Engineering an antibody Fv against an ArnR1-like winged helix-turn-helix protein

The target was an ArnR1-like winged helix-turn-helix domain-containing protein from Pyrobaculum, represented by this sequence: MARKRRRSRLEIVIDILETVKAECKPPTRIATEANLAYDRMVKILEALVARGLVRENAGTFCISAEGLKLLESYSQWKWLLDLLGV

The starting binder was an antibody Fv: VH: QVQLVQSGAEVRKPGASVTVSCKTSGYTSPGFGIVWVRQAPGQGLEWMGVIYSHIDEKYFAQKFKGRVTLTRDTSTSTVFMELSSLRSDDTAIYYCARHAFTNIFSLEDEEEIFWGQGTLVTVSS VL: DIVMTQSPLSLPVTPGEAASISCRSSQSLLFGDVPDDLDWYLQKPGQSPQLLIYLASNRYTGVPHRFSGSGSGTEFTLKISRVEAEDVGVYYCMQSLKPSTFGQGTKVEIK

Folding the sequences together gives this model.
Amino acid sequence: MARKRRRSRLEIVIDILETVKAECKPPTRIATEANLAYDRMVKILEALVARGLVRENAGTFCISAEGLKLLESYSQWKWLLDLLGV
Amino acid sequence: QVQLVQSGAEVRKPGASVTVSCKTSGYTSPGFGIVWVRQAPGQGLEWMGVIYSHIDEKYFAQKFKGRVTLTRDTSTSTVFMELSSLRSDDTAIYYCARHAFTNIFSLEDEEEIFWGQGTLVTVSS
Amino acid sequence: DIVMTQSPLSLPVTPGEAASISCRSSQSLLFGDVPDDLDWYLQKPGQSPQLLIYLASNRYTGVPHRFSGSGSGTEFTLKISRVEAEDVGVYYCMQSLKPSTFGQGTKVEIK
């Protein structure tokens, strides 16, 4: 069975950030809510923490100020990204 | 240039434990996983587990749960794999590999993977 | 754990011929709307493995275009359009749903 449409890496990053926007969450909940296999989510989460978009707190993960800025920017420009096919 | 340097060959008796180290030198993208893979003589590759540097997450193949411990020392950029309760069929070359994303926002996936040189562990009575 | 089954296990080829290696998973690797997390590795004699293909069809940096991957769900294929002498070694597929598992390997040799 072939997939019809795939999220871009950017869309996946945004979905992860959205899951941790309102509250910090453990990795298993992030994977479920972002609709990602655990291993793939963990690889991306590692990169997000290393780049300061997400921070760790006692085994849970929370959006950072920079992560919030990314979400706000994405929301403002999503219509253009969709038009350009990104 | 990125290099993964593993500790030297080990000989152990059944029932003992062994620890293999994997030290990373050189700069790559921040945020990475260290994967452990082994290969018994004349056999295929066997995935063992992974540890991530920033989120301190680790998980293992079912076969190795309870016997493999992964730890890290961030001050020396070194990961340690300990395999306990050794049996003769644990004789193998043990590899570490470092995986990271170069750009997590890319539409084209841009990954880095680098392998250690391998460490022979021999388990004999 | 997901079992990965490769076919053939041994593949003698003449230089310049095409080669095809299949890999079947014991359960679907489809997960949502993301690419199947299926990689292909080559281990040349006496060397550490090297990544060829990731996410079923993406060539890793520096991998020649004669290598291509395809497939989805439970059936995956690695093709080498024109085998060269440097392509000898053992080819492995690996799935990366948690936890990862390798196929048995396919030994490619020049006959």

Residues are numbered sequentially along each chain, without an antibody numbering scheme. Binder residues are marked heavy or light, and all others belong to the target. The structures and binding outcomes described here were predictions, with no experimental measurements behind them.

The site centered on the helical stretch of the target from Y38 to R51. In the starting model, heavy CDR-H2 lay against V42, L45 and V49 and hydrogen-bonded to E46. Heavy CDR-H3 reached from I44, A47 and L48 toward R9, L10 and V13. The light chain met the basic loop residues R6 and R7 and the segment from N35 to R40. This Fv served as the first working design, and each mutant was built from and compared with the working design of the moment.

1. Heavy I55S replaced a CDR-H2 isoleucine that rested against target V42, L45, E46, V49 and F61 and hydrogen-bonded through its backbone to E46. In the predictions, this mutant seemed to bind far less strongly than the working design. It could not be placed reliably on the target, so its contacts were unknown. Serine is small and polar, and it probably left uncovered a largely hydrophobic patch that isoleucine had filled.

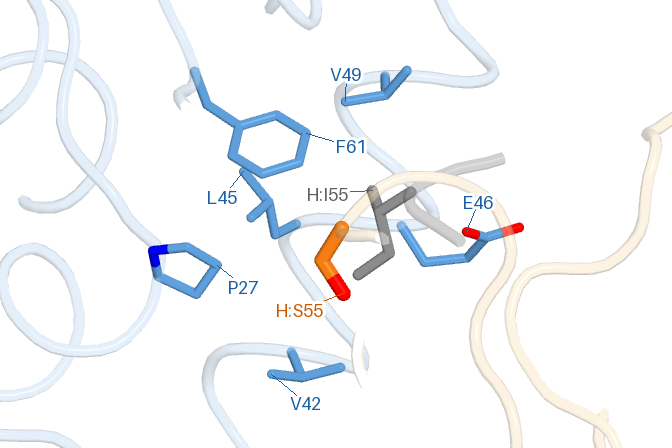
Heavy I55S laid onto the earlier design's pose, with the old side chain in gray, the new one in orange, and target P27, V42, L45, E46, V49 and F61 in blue. The close-ups each come from a single predicted structure, whose polar contacts are dashed; the description keeps to bonds found in a majority of the models.

2. The next mutant combined heavy H54N, heavy F105W and light D36Q. Heavy H54 had hydrogen-bonded to target E46 and touched V49 and A50, heavy F105 had sat among L10, V13, L53 and L70, and light D36 had no consistent partner. The binder bearing these replacements was predicted to engage the target far less tightly than the working design did. No dependable complex emerged. Tryptophan may have been too bulky for the hydrophobic cluster, but its effect could not be separated from those of the other replacements.

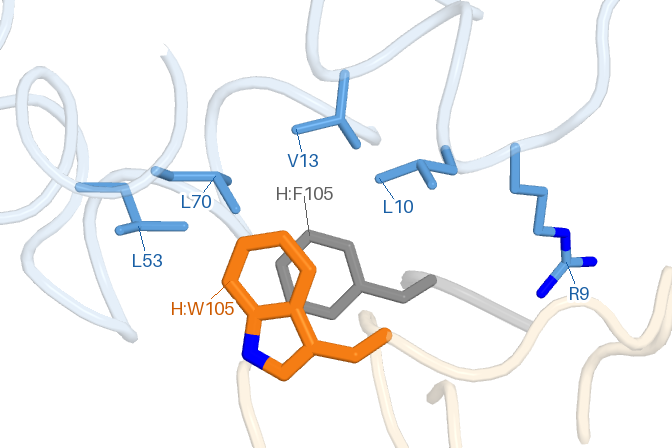
Heavy F105W with target R9, L10, V13, L53 and L70.

3. Heavy F101R changed a CDR-H3 phenylalanine that contacted target R9, K43 and I44 and made a backbone hydrogen bond to R51. The calculations indicated that the replacement strongly disfavored complex formation, and they left the binding geometry unresolved. A neutral ring can lie along the aliphatic stems of arginine and lysine, whereas a new positive charge among them was likely to be repelled.

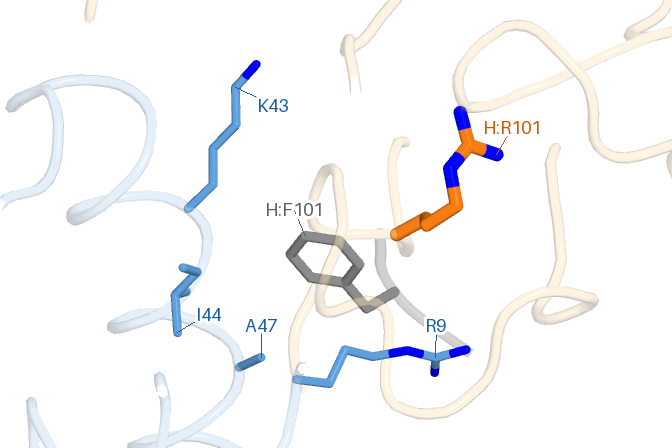
Heavy F101R with target R9, K43, I44 and A47.

4. Heavy I104L, heavy F105R and light G32L were made together. Heavy I104 had leaned on target A47, L48 and R51, heavy F105 had occupied the cluster around L10 and L70, and light G32 had only grazed N35. Predicted affinity fell sharply relative to the working design, and no trustworthy arrangement of the complex was found. Placing a charge among leucines and a valine was a plausible cause, although the altered branching at heavy 104 or the loss of a flexible glycine could also have contributed.

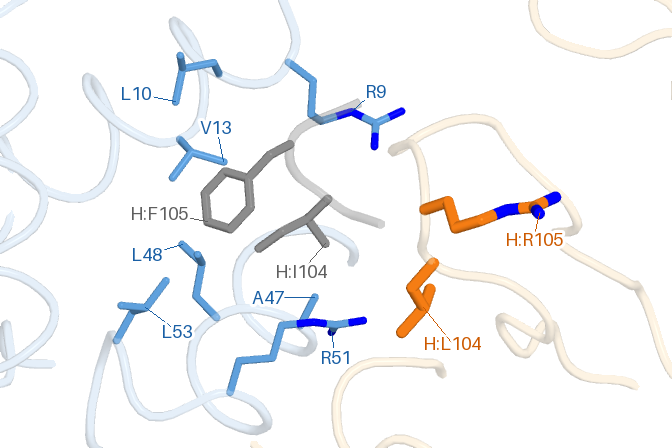
Heavy I104L and F105R laid onto the earlier design's pose, near target R9, L10, V13, A47, L48, R51 and L53.

5. Heavy F101W enlarged the ring that lay against target R9, K43 and I44. As modelled, the mutant appeared to bind less strongly than the working design. Tryptophan kept R9 and I44 and reached V13, but gave up K43 and the backbone hydrogen bond to R51. Heavy D56 gained a backbone hydrogen bond to E56 and heavy D109 a salt bridge with R40, while heavy I55 lost V42 and L45 and heavy I104 lost A47. The larger ring probably shifted the binder, at a cost that the new polar contacts did not repay.

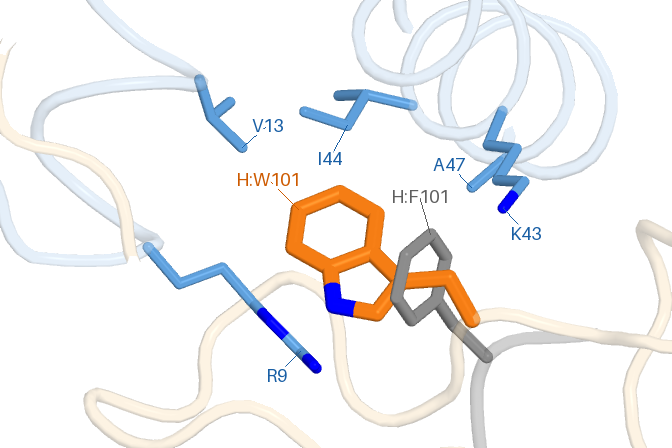
Heavy F101W with target R9, V13, K43, I44 and A47.

6. Heavy Y52R replaced a CDR-H2 tyrosine that spanned target V42, K43 and E46. The Fv carrying it was expected to hold the target less tightly than the working design did. Arginine kept those neighbors and added a salt bridge with E46. However, heavy F32 and H54 each lost a hydrogen bond to that glutamate, and heavy I55 slipped off V42. The arginine may have competed for a carboxylate that was already well supplied with partners.

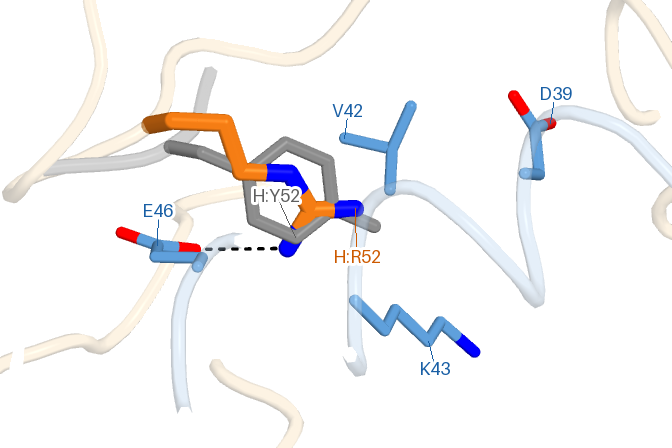
Heavy Y52R with target D39, V42, K43 and E46.

7. This mutant carried heavy P30N, heavy Y52I and light S96Y. The backbone of heavy P30 had hydrogen-bonded to target R51, heavy Y52 had covered V42, K43 and E46, and light S96 had brushed D39. By calculation, the combination greatly disfavored complex formation, and its position on the target was too uncertain to interpret. Loss of the tyrosine's broad face would agree with the result for heavy Y52R, but removing a proline or adding a large ring to CDR-L3 might have mattered as much.

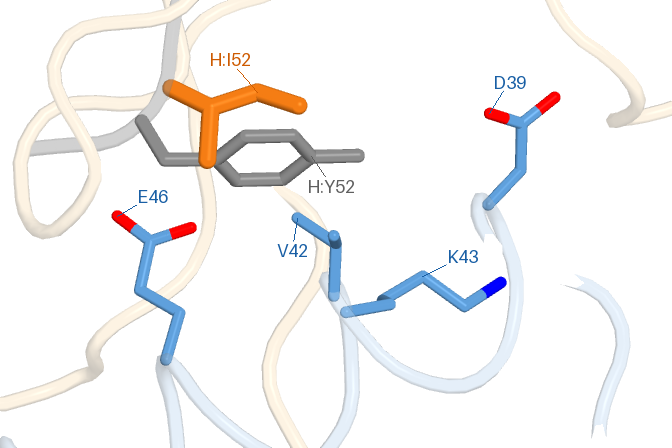
Heavy Y52I with target D39, V42, K43 and E46.

8. Light L55I exchanged a CDR-L2 leucine, which touched target R40, for its isomer. Computed affinity dropped far below that of the working design, and no reliable binding mode remained. The modest original contact did not explain so large an effect. Isoleucine branches closer to the backbone and might have disturbed the neighboring loops.

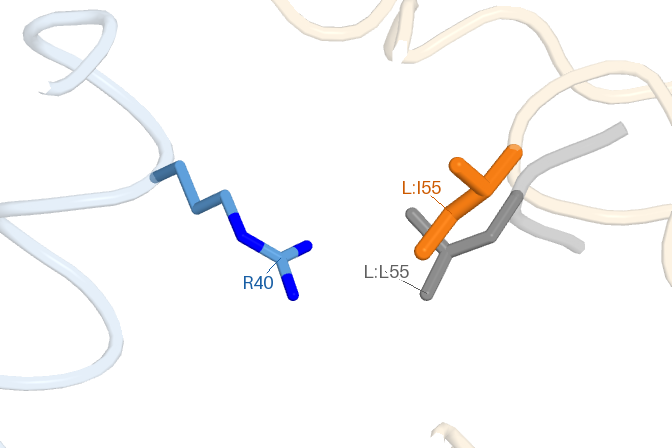
Light L55I beside target R40.

9. Light P99G replaced a CDR-L3 proline that had no lasting contact with the target. The mutant seemed, in the predictions, to bind more strongly than the working design. Glycine formed a backbone hydrogen bond to target D39, although heavy S53 lost a hydrogen bond to E46. Proline restricts the backbone and lacks an amide hydrogen, so glycine probably supplied the freedom or the donor needed to meet the aspartate. This mutant became the working design.

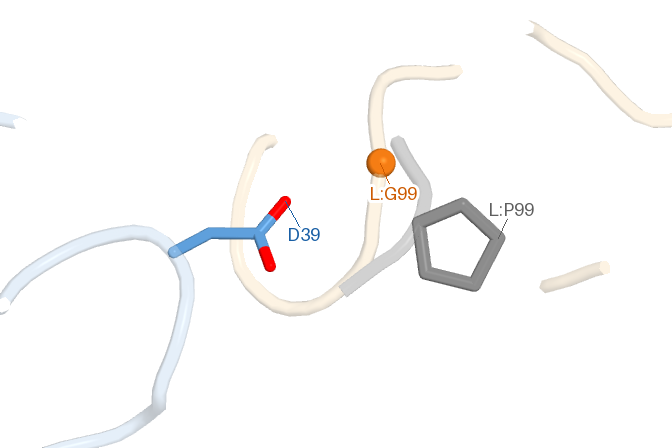
Light P99G beside target D39.

10. Heavy S53N lengthened a CDR-H2 serine that now only skimmed target E46. The resulting binder was predicted to engage the target much less tightly than the working design did. Asparagine made a backbone hydrogen bond to E46, heavy Y59 gained contact with D39, and light V34 and D36 formed polar contacts with R6. Meanwhile, heavy I55, I104 and L107 parted from L45, A47 and L10, respectively. Accommodating the larger residue apparently cost hydrophobic packing worth more than the contacts gained.

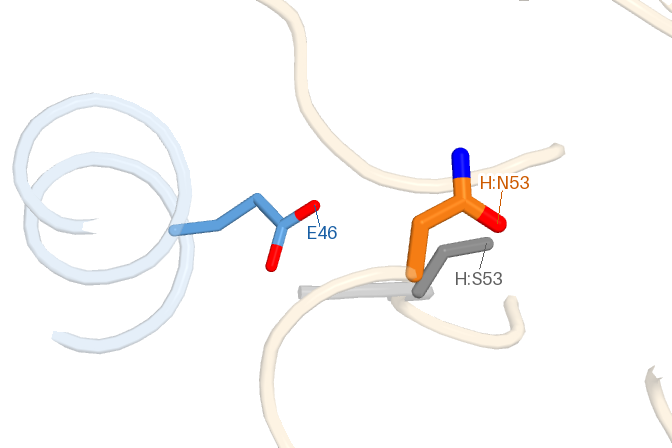
Heavy S53N beside target E46.

11. Heavy G31S, N103D and L107F were introduced together. Heavy G31 had lightly touched target E46, A47 and A50, heavy N103 had made a backbone hydrogen bond to R9, and heavy L107 had rested on L10 and V86. The calculations indicated that this set heavily disfavored complex formation. Serine and aspartate made only glancing contacts, and phenylalanine found no stable partner. Heavy H99 and F101 also lost K43, and heavy I104 lost L48. CDR-H3 appeared to have loosened, though no single replacement could be blamed.

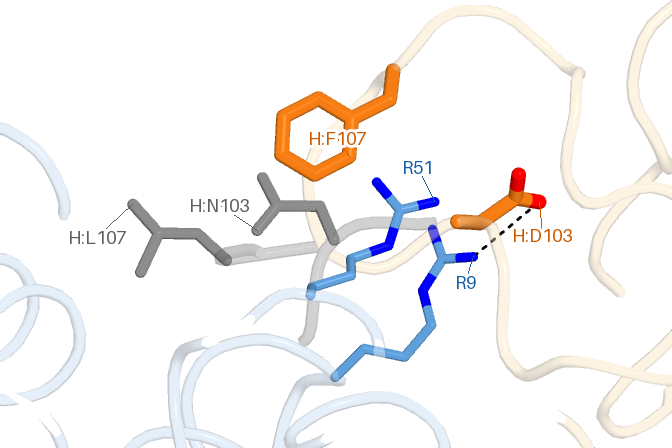
Heavy L107F and N103D near target R9 and R51, with the old binder laid onto the new pose.

12. Heavy G31A added a methyl group to the same CDR-H1 glycine, at the fringe of target E46, A47 and A50. Predicted affinity decreased relative to the working design. Alanine kept only a faint contact with E46, while heavy I55 lost V42 and L45 and heavy I104 lost L48. The position may have needed glycine's small size or backbone freedom, a reading also compatible with the serine in the preceding mutant.

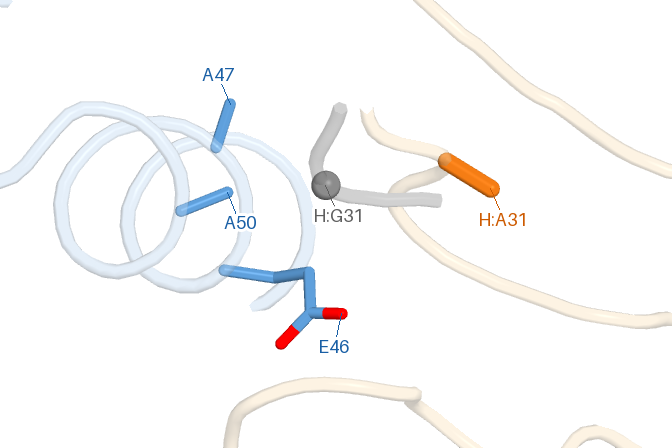
Heavy G31A with target E46, A47 and A50.

13. Heavy H54A trimmed a CDR-H2 histidine that hydrogen-bonded to target E46 through both side chain and backbone and lay against E46, V49 and A50. In the models, this mutant appeared to bind more strongly than the working design. Alanine retained the backbone bond and the contacts with V49 and A50, and heavy S53 recovered its hydrogen bond to E46. Heavy I55, H99 and I104 lost contact with V42, K43 and V13, respectively. A methyl group probably suited the small nonpolar surface better than a larger polar group, whether histidine or the asparagine tried earlier in combination. Heavy H54A joined light P99G in the working design.

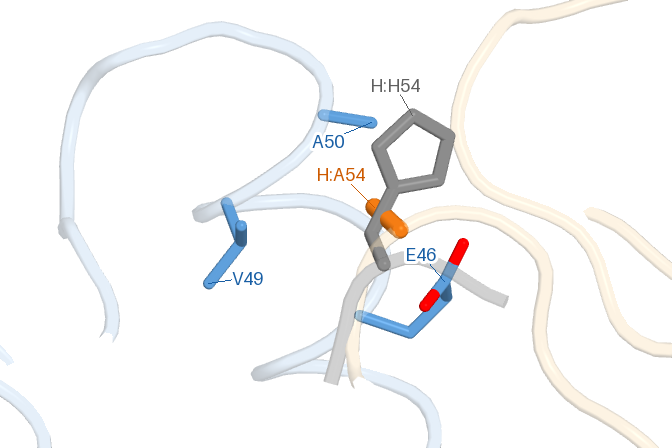
Heavy H54A with target E46, V49 and A50.

14. Heavy G33Y, E57R and F101I came as a set. Neither heavy G33 nor heavy E57 had a regular target partner at this stage, while heavy F101 still contacted R9, K43 and I44 and hydrogen-bonded to R51. The binder bearing all three was predicted to engage the target more tightly than the working design did. Tyrosine settled against K43. Arginine formed a salt bridge with E56, hydrogen-bonded to the backbone of G59 and lay on F61. Isoleucine touched K43, I44 and A47 and kept the backbone bond to R51. Elsewhere, heavy F105 traded L53 for L10, and heavy Y59 lost V42. Added packing, complementary charge and a more compact hydrophobic residue could each have helped, but none was tested alone. All three passed into the working design.

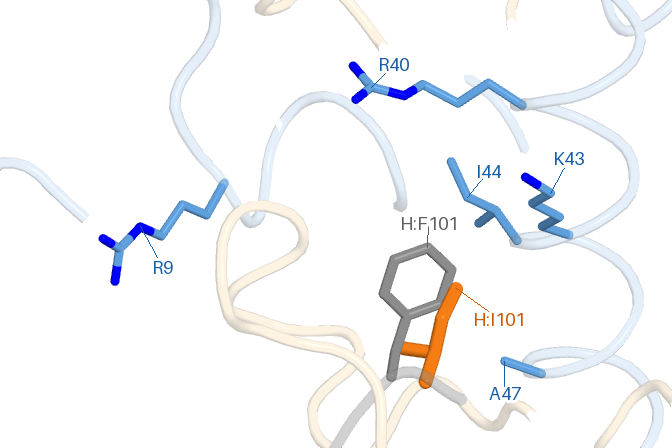
Heavy F101I with target R9, R40, K43, I44 and A47.

15. Light D37G removed a CDR-L1 aspartate in marginal contact with target R40 and K43. The calculations indicated that the replacement disfavored complex formation, and it was not kept. Glycine made no persistent contact, and heavy R57 lost its interactions with E56, G59 and F61. The aspartate may have helped orient the Fv by attracting the basic residues, although the local contacts did not explain the change on the heavy chain.

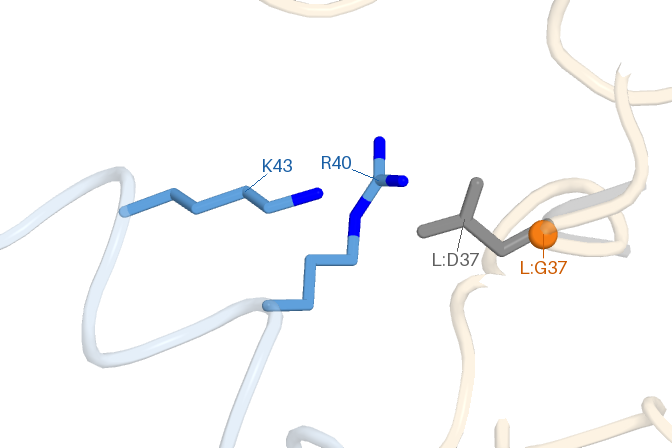
Light D37G with target R40 and K43.

The best design overall was mutant 14, which carried heavy G33Y, H54A, E57R and F101I together with light P99G. It was predicted to bind far more strongly than the starting Fv, and its interface was modelled with confidence.

Its sequence was: VH: QVQLVQSGAEVRKPGASVTVSCKTSGYTSPGFYIVWVRQAPGQGLEWMGVIYSAIDRKYFAQKFKGRVTLTRDTSTSTVFMELSSLRSDDTAIYYCARHAITNIFSLEDEEEIFWGQGTLVTVSS VL: DIVMTQSPLSLPVTPGEAASISCRSSQSLLFGDVPDDLDWYLQKPGQSPQLLIYLASNRYTGVPHRFSGSGSGTEFTLKISRVEAEDVGVYYCMQSLKGSTFGQGTKVEIK

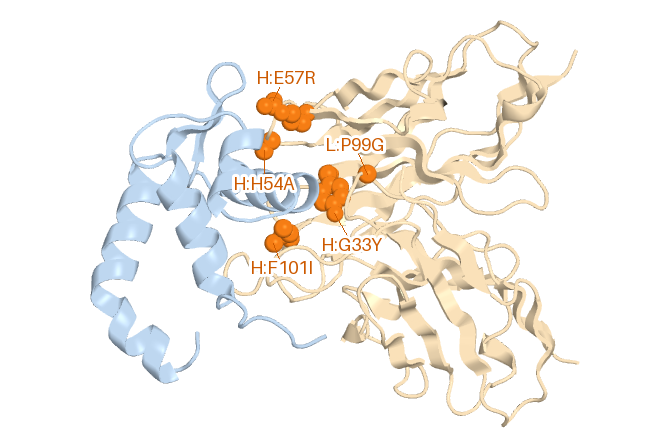
The whole final complex, with the target in pale blue, the binder in pale orange, and side chains that differ from the start as orange spheres.

For this target, the predictions favored well-fitted nonpolar side chains along the helix from V42 to R51, secured by backbone hydrogen bonds. Tyrosine suited heavy 52, alanine heavy 54 and isoleucine heavy 55, while the backbones of heavy 32 and 53 to 55 held target E46. In CDR-H3, heavy 101 accepted a hydrophobic residue no larger than phenylalanine, and heavy I104, F105 and L107 covered the nonpolar surface that included L10, V13, L48 and L70.

Around this core, the models favored glycine at light 99 beside target D39 and charges complementary to the target: heavy E108 and light D33 near R6 and R7, and light D37 near R40 and K43. Heavy R57 at E56 and heavy Y33 at K43 also fitted, though they were supported only as part of a set. The predictions argued against arginine at heavy 52 or 101, a small polar residue at heavy 55, extra bulk at heavy 31, 53 or 101, and isoleucine at light 55. New salt bridges did not rescue mutants that disturbed the packing of heavy I55 against the central helix.